Substitutions in a minibinder against a ModE family regulator

The surface covered by this binder is built from two helices and a neighbouring stretch of strands and loops. Methionines, leucines and a tryptophan give it a nonpolar character, backbone groups are accessible at the start of one helix, and charged side chains lie around them. It belongs to a putative transcriptional regulator of the ModE family from Desulfovibrionaceae. All structures and binding outcomes described here were computed, not measured.

Target sequence: MDQLAPRMRVKIWLEEDENMIFGPGCAMLLREIERCGSLAGAVKGLKMSYRAAWGHIKKVEDNLGVNLVEKQGGNKSGYSLSEQGQTLLEAYEAWYTAVEETSLKLAQQYFPWPVKR

Starting binder, 88 residues: GLERFLMAIDFLQEAVFDSALSHRGSLRRVERYGEELERNRREGLDPRRAEQLERGIERNRRLAEQYARDVEDDIREIERVTEDYRRQ

Here is the predicted structure of the unmutated complex.
């Protein structure tokens, strides 16, 4: 037991009226969309169907009442991260970082091991 | 690789969880609205409210059916993504 040096992991999300408002999977996908420049690029890299990604994103958007992705204009097709999607993604990431830091300190307080990130 | 596979699985499990949660919520709203509708009819209260409750019940039954289908679809996608990974 004294030889362990475990890594801490956390998952956090927000719910309202038994609907997810924003969670880590949605955040991950939005970051991938930002990195790849489109939803199609993100799902291709994840080897996940467009339908599955689209369906979950749209459900979250309906619960929020805002768009997380928007149709690309001009000579591009498909969907990219909206301004509102970027704002919420950054808010979630900041929240996640703060929770992770605090949770690490608590884990080091409560467990006998040198818990690390 | 493994990292991309785990990212996809994490996303899909979240989608399943969210749809299942929403399914339960829709069914609970059908139950709650049905109980209020029964009280409203028994006590002869507000016919406008009775109509609103009836529309809410219909809407939430349709949502529950949609969420149940979403769960099934996402489970199938998890199976497909897992099989693709195993063949690598």
């Amino acid at each position: 037991m004294d030889q362990l040096a475990p890594r801490m992991r956390v998952k956090i999300w927000l719910e309202e009226d038994e609907n997810m408002i924003f969670g880590p999977g949605c955040a991950m996908l939005l970051r991938e969309i930002e990195r790849c420049g489109s939803l199609a690029g993100a799902v291709k890299g994840l080897k996940m169907s467009y339908r599955a990604a689209w369906g979950h994103i749209k459900k979250v958007e309906d619960n929020l009442g805002v768009n997380l992705v928007e149709k690309q204009g001009g000579n591009k097709s498909g969907y990219s991260l909206s301004e509102q999607g970027q704002t919420l993604l950054e808010a979630y990431e900041a929240w996640y970082t703060a929770v992770e830091e605090t949770s690490l300190k608590l884990a080091q307080q409560y467990f006998p091991w040198p818990v690390k990130r | 690789g493994l990292e991309r596979f785990l990212m996809a699985i994490d996303f899909l499990q979240e989608a399943v969880f969210d749809s299942a949660l929403s399914h339960r919520g829709s069914l609970r709203r059908v139950e709650r609205y049905g109980e209020e509708l029964e009280r409203n009819r028994r006590e002869g209260l507000d016919p406008r409210r009775a109509e609103q409750l009836e529309r809410g019940i219909e809407r939430n039954r349709r949502l529950a059916e949609q969420y149940a289908r979403d769960v099934e679809d996402d489970i199938r996608e998890i199976e497909r993504v897992t099989e693709d990974y195993r063949r690598q």

The binder's first helix supplied most of the starting interface, with Met7, Phe11, Glu14, Phe17 and Asp18 lying along the target. Its second helix reached the target from Lys47 to Lys59.

The first variant, Phe11Val/Asp18Glu, ranked far lower than the start. Binder Phe11 had rested against target Gly25, Leu29, Met48, Ala53 and His56, whereas valine reached only Met48. Glu18 stayed beside target Met20 and His56 but lost the salt bridge to Lys59. Removing the ring probably left a nonpolar hollow unfilled, although either substitution could have contributed.

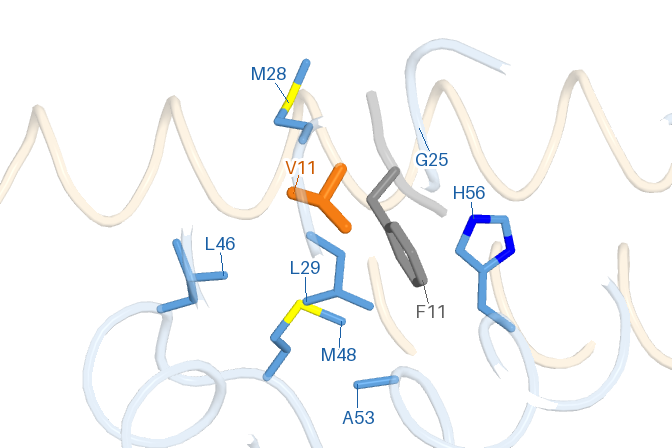
Phe11Val near target Leu29, Met48 and His56, with the old side chain gray, the new one orange and target residues blue. Here and below, any dashes link polar atoms that lie close in one sampled model; some don't hold up in repeat predictions, and the text doesn't count them.

With Ser22Ile/Glu77Asn, the modelled interaction became much weaker. Binder Ser22 had hydrogen-bonded to target Glu18, Asn19 and Lys59; isoleucine, which has no hydroxyl, leaned on Met20 instead. On the second helix, Asn77 exchanged the bonds to target Ser49 for one to the Lys47 backbone. The whole binder also shifted, so the cause is hard to localize.

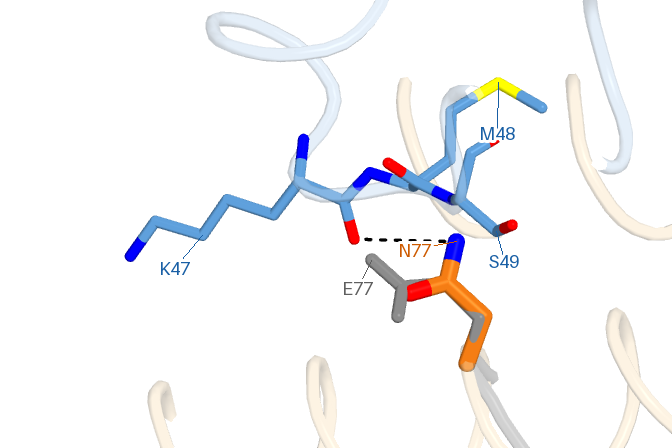
Glu77Asn beside target Lys47, Met48 and Ser49, with the old binder superposed on the new pose.

Arg24Asn/Glu77Arg also fell far below the start. It removed the binder side chains that had paired with target Glu18 and hydrogen-bonded to Ser49. The variant could not be placed reliably on the target, so its contacts are unknown. Repulsion between the new arginine and target Arg51 is only a possibility.

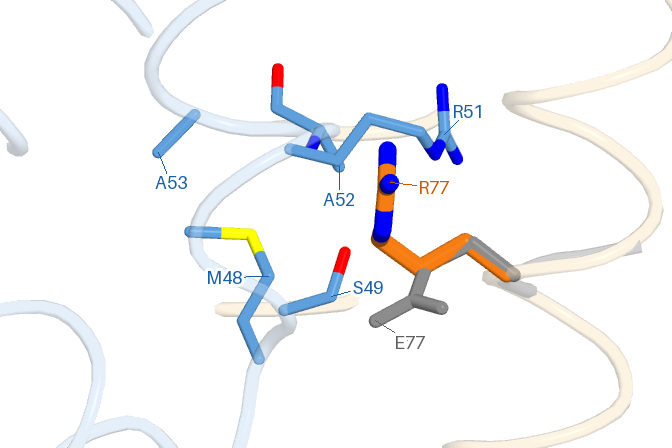
Glu77Arg near target Ser49 and Arg51, with the variant superposed on the earlier pose.

Arg28His, on its own, ranked far lower. Binder Arg28, in the first helix, had formed a salt bridge with Glu18 in a target loop, and the shorter, mostly neutral histidine offered a hydrogen bond instead. The charge pair may matter, though distant packing between binder Met7 and target Met28 and Glu32 disappeared too.

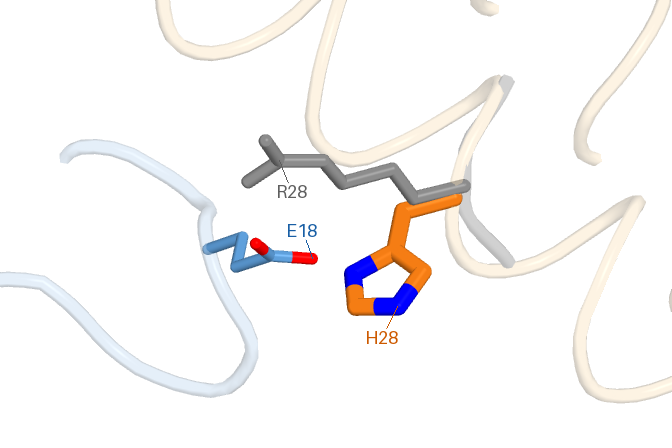
Arg28His beside target Glu18, with the old binder superposed on the new pose.

Glu14Ala greatly weakened the modelled interaction. Binder Glu14 had lain against target Met20, Gly23, Pro24 and Gly25, hydrogen-bonding to His56 and to the backbone of Gly25 and Cys26. A carboxylate suits the start of a helix, where backbone amides lack partners. Alanine touched only Pro24 and the binder moved, suggesting that an anchor had been removed.

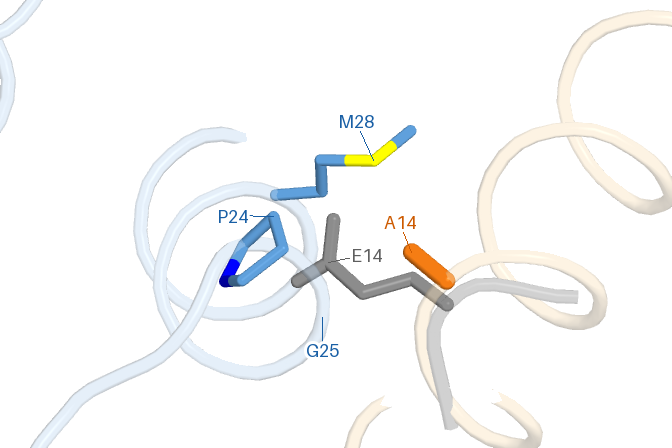
Glu14Ala near target Pro24, Gly25 and Met28, with the old binder superposed on the new pose.

Asp18Ser ranked higher and became the best design so far. Binder Asp18 had made a salt bridge with target Lys59 and a hydrogen bond to the Met20 backbone. Serine still packed against Met20 and held Lys59 through hydrogen bonds. A small neutral group may be cheaper to bury here than a carboxylate. Ser18 was carried forward.

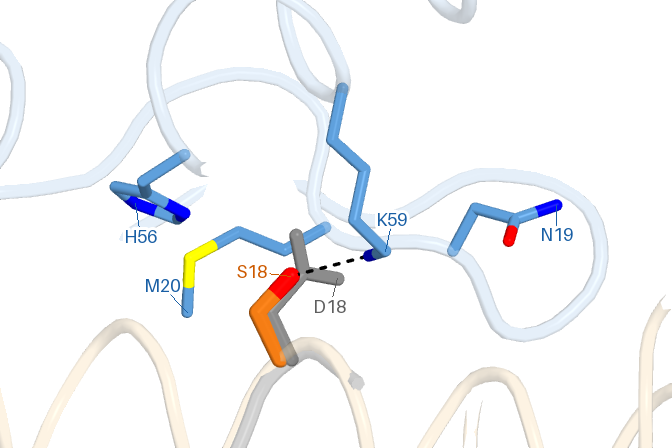
Asp18Ser among target Asn19, Met20, His56 and Lys59.

On that background, Glu77Asp made the modelled interaction weaker. Binder Glu77 had hydrogen-bonded to both the side chain and backbone of target Ser49, which aspartate scarcely reached. Since the charge was unchanged, the shorter side chain is the likely cause. A new salt bridge from binder Asp73 to target Arg51 did not make up the difference.

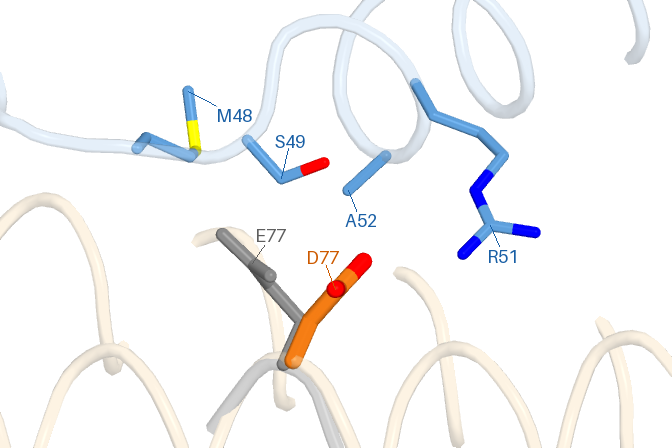
Glu77Asp near target Met48, Ser49, Arg51 and Ala52.

Ala15Asp/Ser18Gly ranked far below the best design so far. Binder Ala15 had simply rested on target His56, and aspartate added a hydrogen bond there and a salt bridge to Lys59. Glycine, however, gave up serine's bonds to that lysine and most of its contact with target Met20. Burying a charge or loosening the helix with glycine may have outweighed the gains.

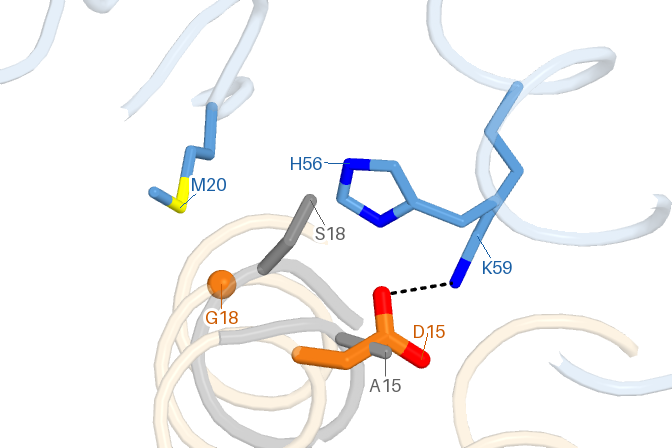
Ala15Asp/Ser18Gly beside target Met20, His56 and Lys59.

Ser18Gly/Ser19Arg left the ranking about the same and was not kept. Binder Gly18 again only grazed target Met20, but Arg19 lay along Lys59 and hydrogen-bonded to the Gly55 backbone, where serine had made little contact. Either arginine compensated for the glycine, or glycine cost little and Asp15 was the main problem in the preceding variant.

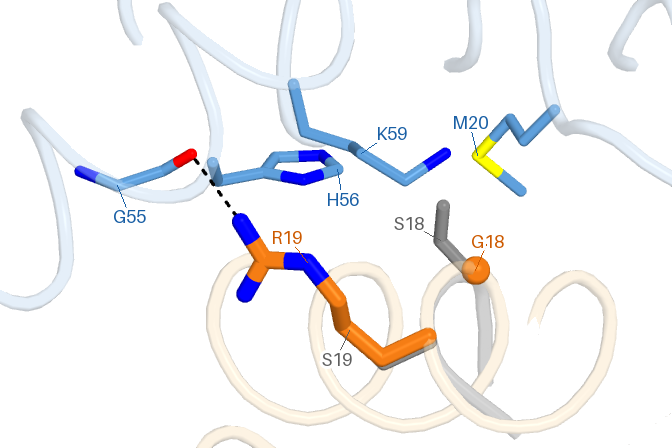
Ser18Gly/Ser19Arg near target Met20, Gly55, His56 and Lys59.

The modelled interaction was much weaker with Glu14Gln/Arg28Gln. Binder Gln14 kept contact with target Pro24 but none of glutamate's hydrogen bonds, and Gln28 hardly met target Glu18, which paired with binder Arg29 instead. Both positions had already proved sensitive, and this pair did not separate their effects.

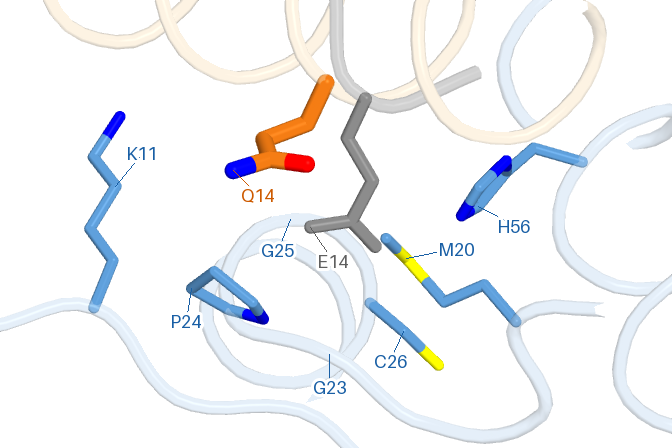
Glu14Gln near target Pro24, Gly25, Cys26 and His56.

Arg4Asn/Glu14Thr likewise ranked far lower. Near the binder's amino terminus, Asn4 lost arginine's salt bridge to target Glu32. Thr14 touched target Pro24 and Gly25 but was apparently too short to reproduce glutamate's bonds to the backbone and His56. Its branched side chain is also less comfortable in a helix.

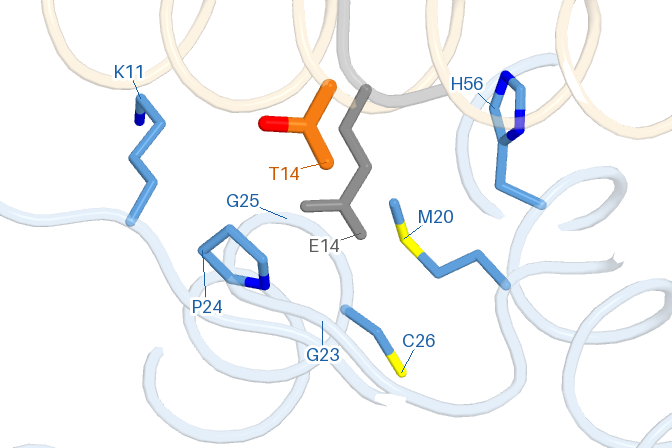
Glu14Thr beside target Met20, Pro24, Gly25 and His56.

Asp73Asn made no appreciable difference to the ranking and was set aside. Binder Asp73, on the second helix, had hydrogen-bonded through its backbone to target Arg51, while asparagine only brushed that residue. Neither this bond nor the charge seems to have contributed much.

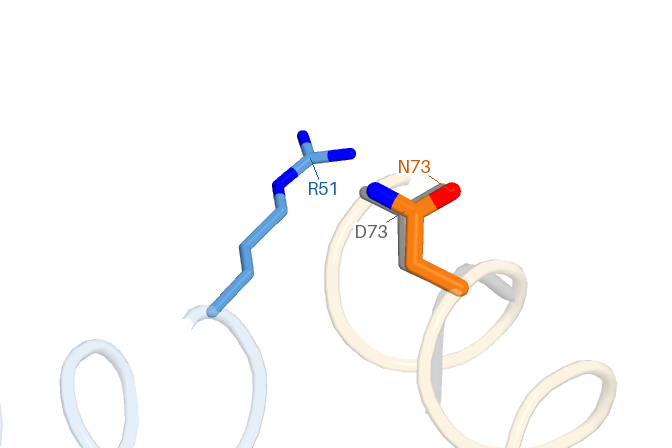
Asp73Asn beside target Arg51.

Glu14Gln alone sharply weakened the modelled interaction. Glutamine is nearly the same size as glutamate and still lay on target Pro24 and Gly25, yet the hydrogen bonds to Gly25, Cys26 and His56 were gone. A side chain of this shape apparently needed the negative charge to engage the helix end. This substitution alone could account for the earlier result with Glu14Gln/Arg28Gln.

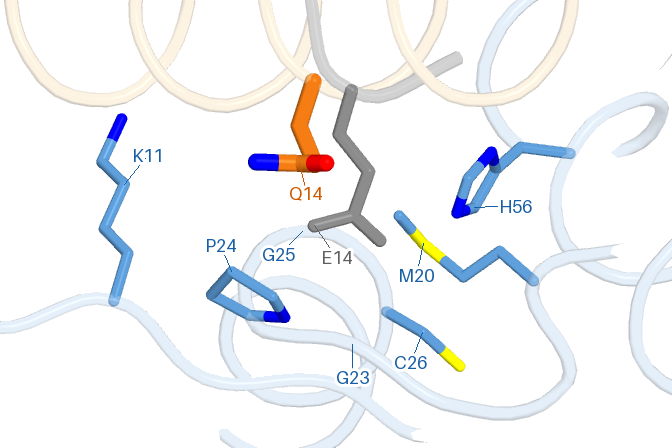
Glu14Gln with target Gly23, Pro24, Gly25, Cys26 and His56.

Glu14Gln/Arg28Tyr ranked far lower as well. Binder Gln14 packed against target Met20, Pro24 and Gly25 without hydrogen-bonding to them. Tyr28 lost the salt bridge to target Glu18 and found no consistent partner, so the ring offered no evident compensation.

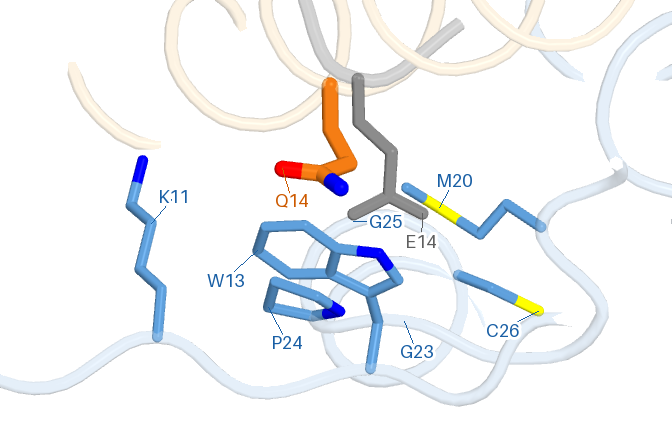
Glu14Gln near target Trp13, Met20, Pro24 and Gly25.

Arg4Glu/Glu14Met gave a weaker modelled interaction. Reversing the charge at binder position 4 removed the salt bridge to target Glu32, leaving only glancing contact with Gly45 and Leu46. Met14 replaced glutamate's polar network with packing against target Lys11 and Pro24.

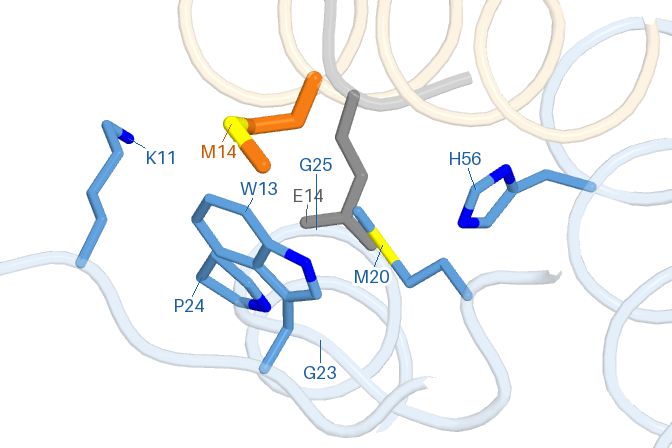
Glu14Met near target Lys11, Trp13 and Pro24.

Glu14Met by itself also ranked lower, suggesting that Arg4Glu had added little to the preceding loss. Methionine lay against target Lys11, Met20 and Pro24. The drop was smaller than with alanine or glutamine, perhaps because a long nonpolar side chain recovered through packing some of what the hydrogen bonds had provided.

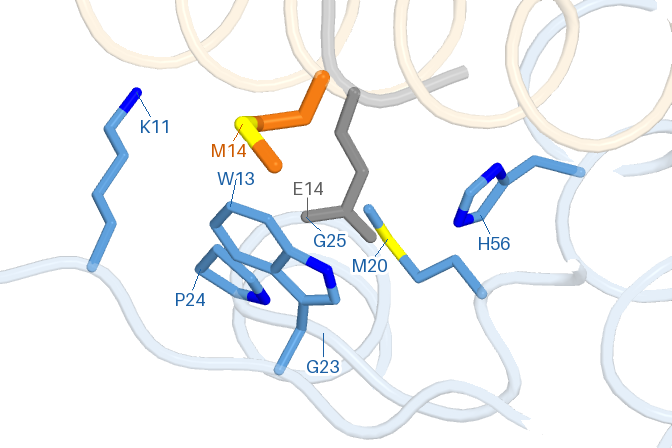
Glu14Met among target Lys11, Met20, Pro24 and His56.

With Arg4Thr/Met7Leu, the modelled interaction was essentially unchanged, and the pair was not adopted. Binder Thr4 traded the salt bridge with target Glu32 for packing against Leu46. Leu7 preserved methionine's contacts with target Met28 and Leu46, though not Glu32. Nonpolar contact seems to have been sufficient at this end of the helix.

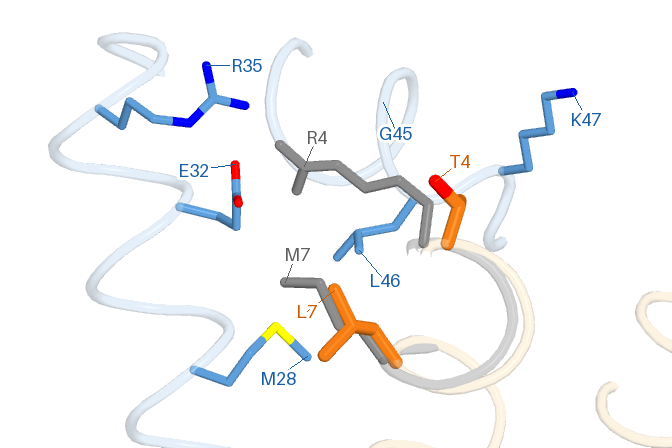
Arg4Thr/Met7Leu near target Met28, Glu32 and Leu46.

Leu21Val lowered the ranking. Binder Leu21 had spanned target Glu15, Glu18 and Asn19 in the region of strands and loops, and valine reached only Glu18. Its shorter reach, possibly together with its poorer helix propensity, would explain the loss.

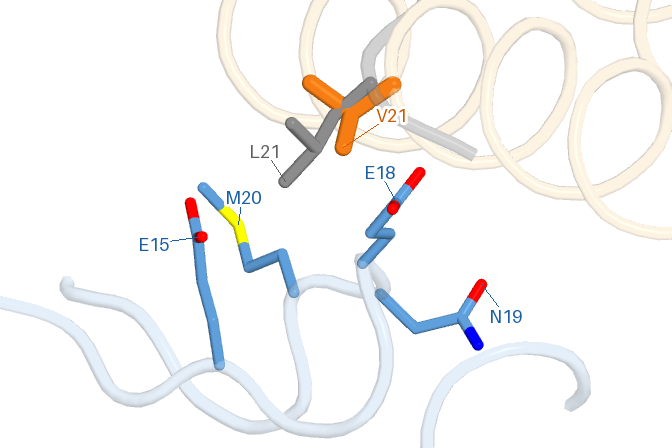
Leu21Val beside target Glu15, Glu18, Asn19 and Met20.

Glu14Trp/Asp74Tyr strengthened the modelled interaction, and both substitutions were kept. Binder Trp14 gave up glutamate's hydrogen bonds but spread across target Lys11, Trp13, Met20, Pro24 and Gly25. On the second helix, Tyr74 exchanged a salt bridge with target Arg51 for packing against Ala52 and hydrogen bonds to the backbone of Ala52 and His56. Broad aromatic packing may have replaced the polar anchor, but neither substitution was tried alone, so the gain belongs to the pair.

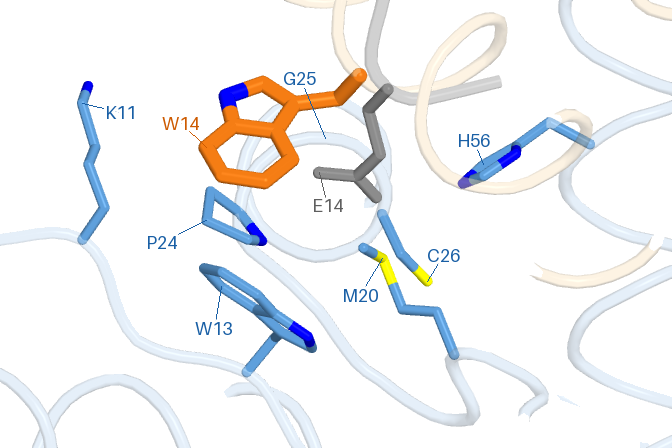
Glu14Trp among target Lys11, Trp13, Met20, Pro24 and Gly25.

The best design overall was Glu14Trp/Asp18Ser/Asp74Tyr, which ranked far higher than the start and had a confidently predicted interface.

Final binder sequence: GLERFLMAIDFLQWAVFSSALSHRGSLRRVERYGEELERNRREGLDPRRAEQLERGIERNRRLAEQYARDVEDYIREIERVTEDYRRQ

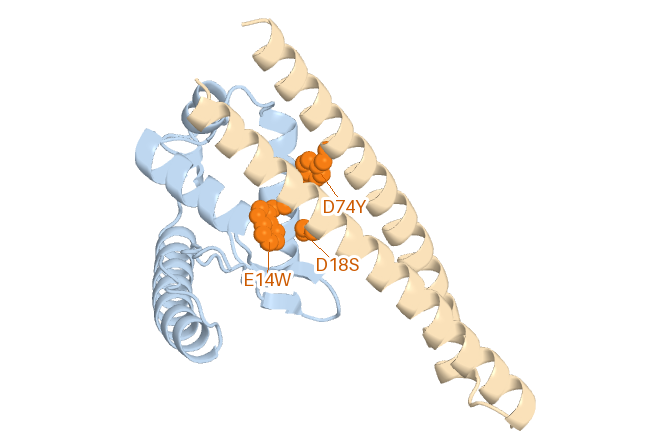
The whole final complex, with the target pale blue, the binder pale orange and the side chains of binder Trp14, Ser18 and Tyr74 as orange spheres.

For this target, the predictions favor a first helix that lays large nonpolar side chains across the site. Binder Phe11 sits among target Met28, Leu29, Met48 and His56, Phe17 covers target Trp13 and Met20, and position 21 does better with leucine than with valine. Binder position 14 appears to need either glutamate, bonded to the start of the target helix, or the broad ring of tryptophan, which was favored together with Tyr74. Alanine and glutamine are best avoided there, as probably is threonine, and methionine is only a partial replacement.

Around that core, the predictions favor serine over aspartate at binder position 18, arginine at 28 to pair with target Glu18, and the full length of glutamate at 77 to reach target Ser49. Binder positions 4 and 73 appear more forgiving, and position 7 accepted leucine alongside Thr4. Shrinking binder Phe11, putting a charge at position 15 and making Ser22 nonpolar all accompanied large predicted losses, and deserve caution even though each was seen only with a second substitution.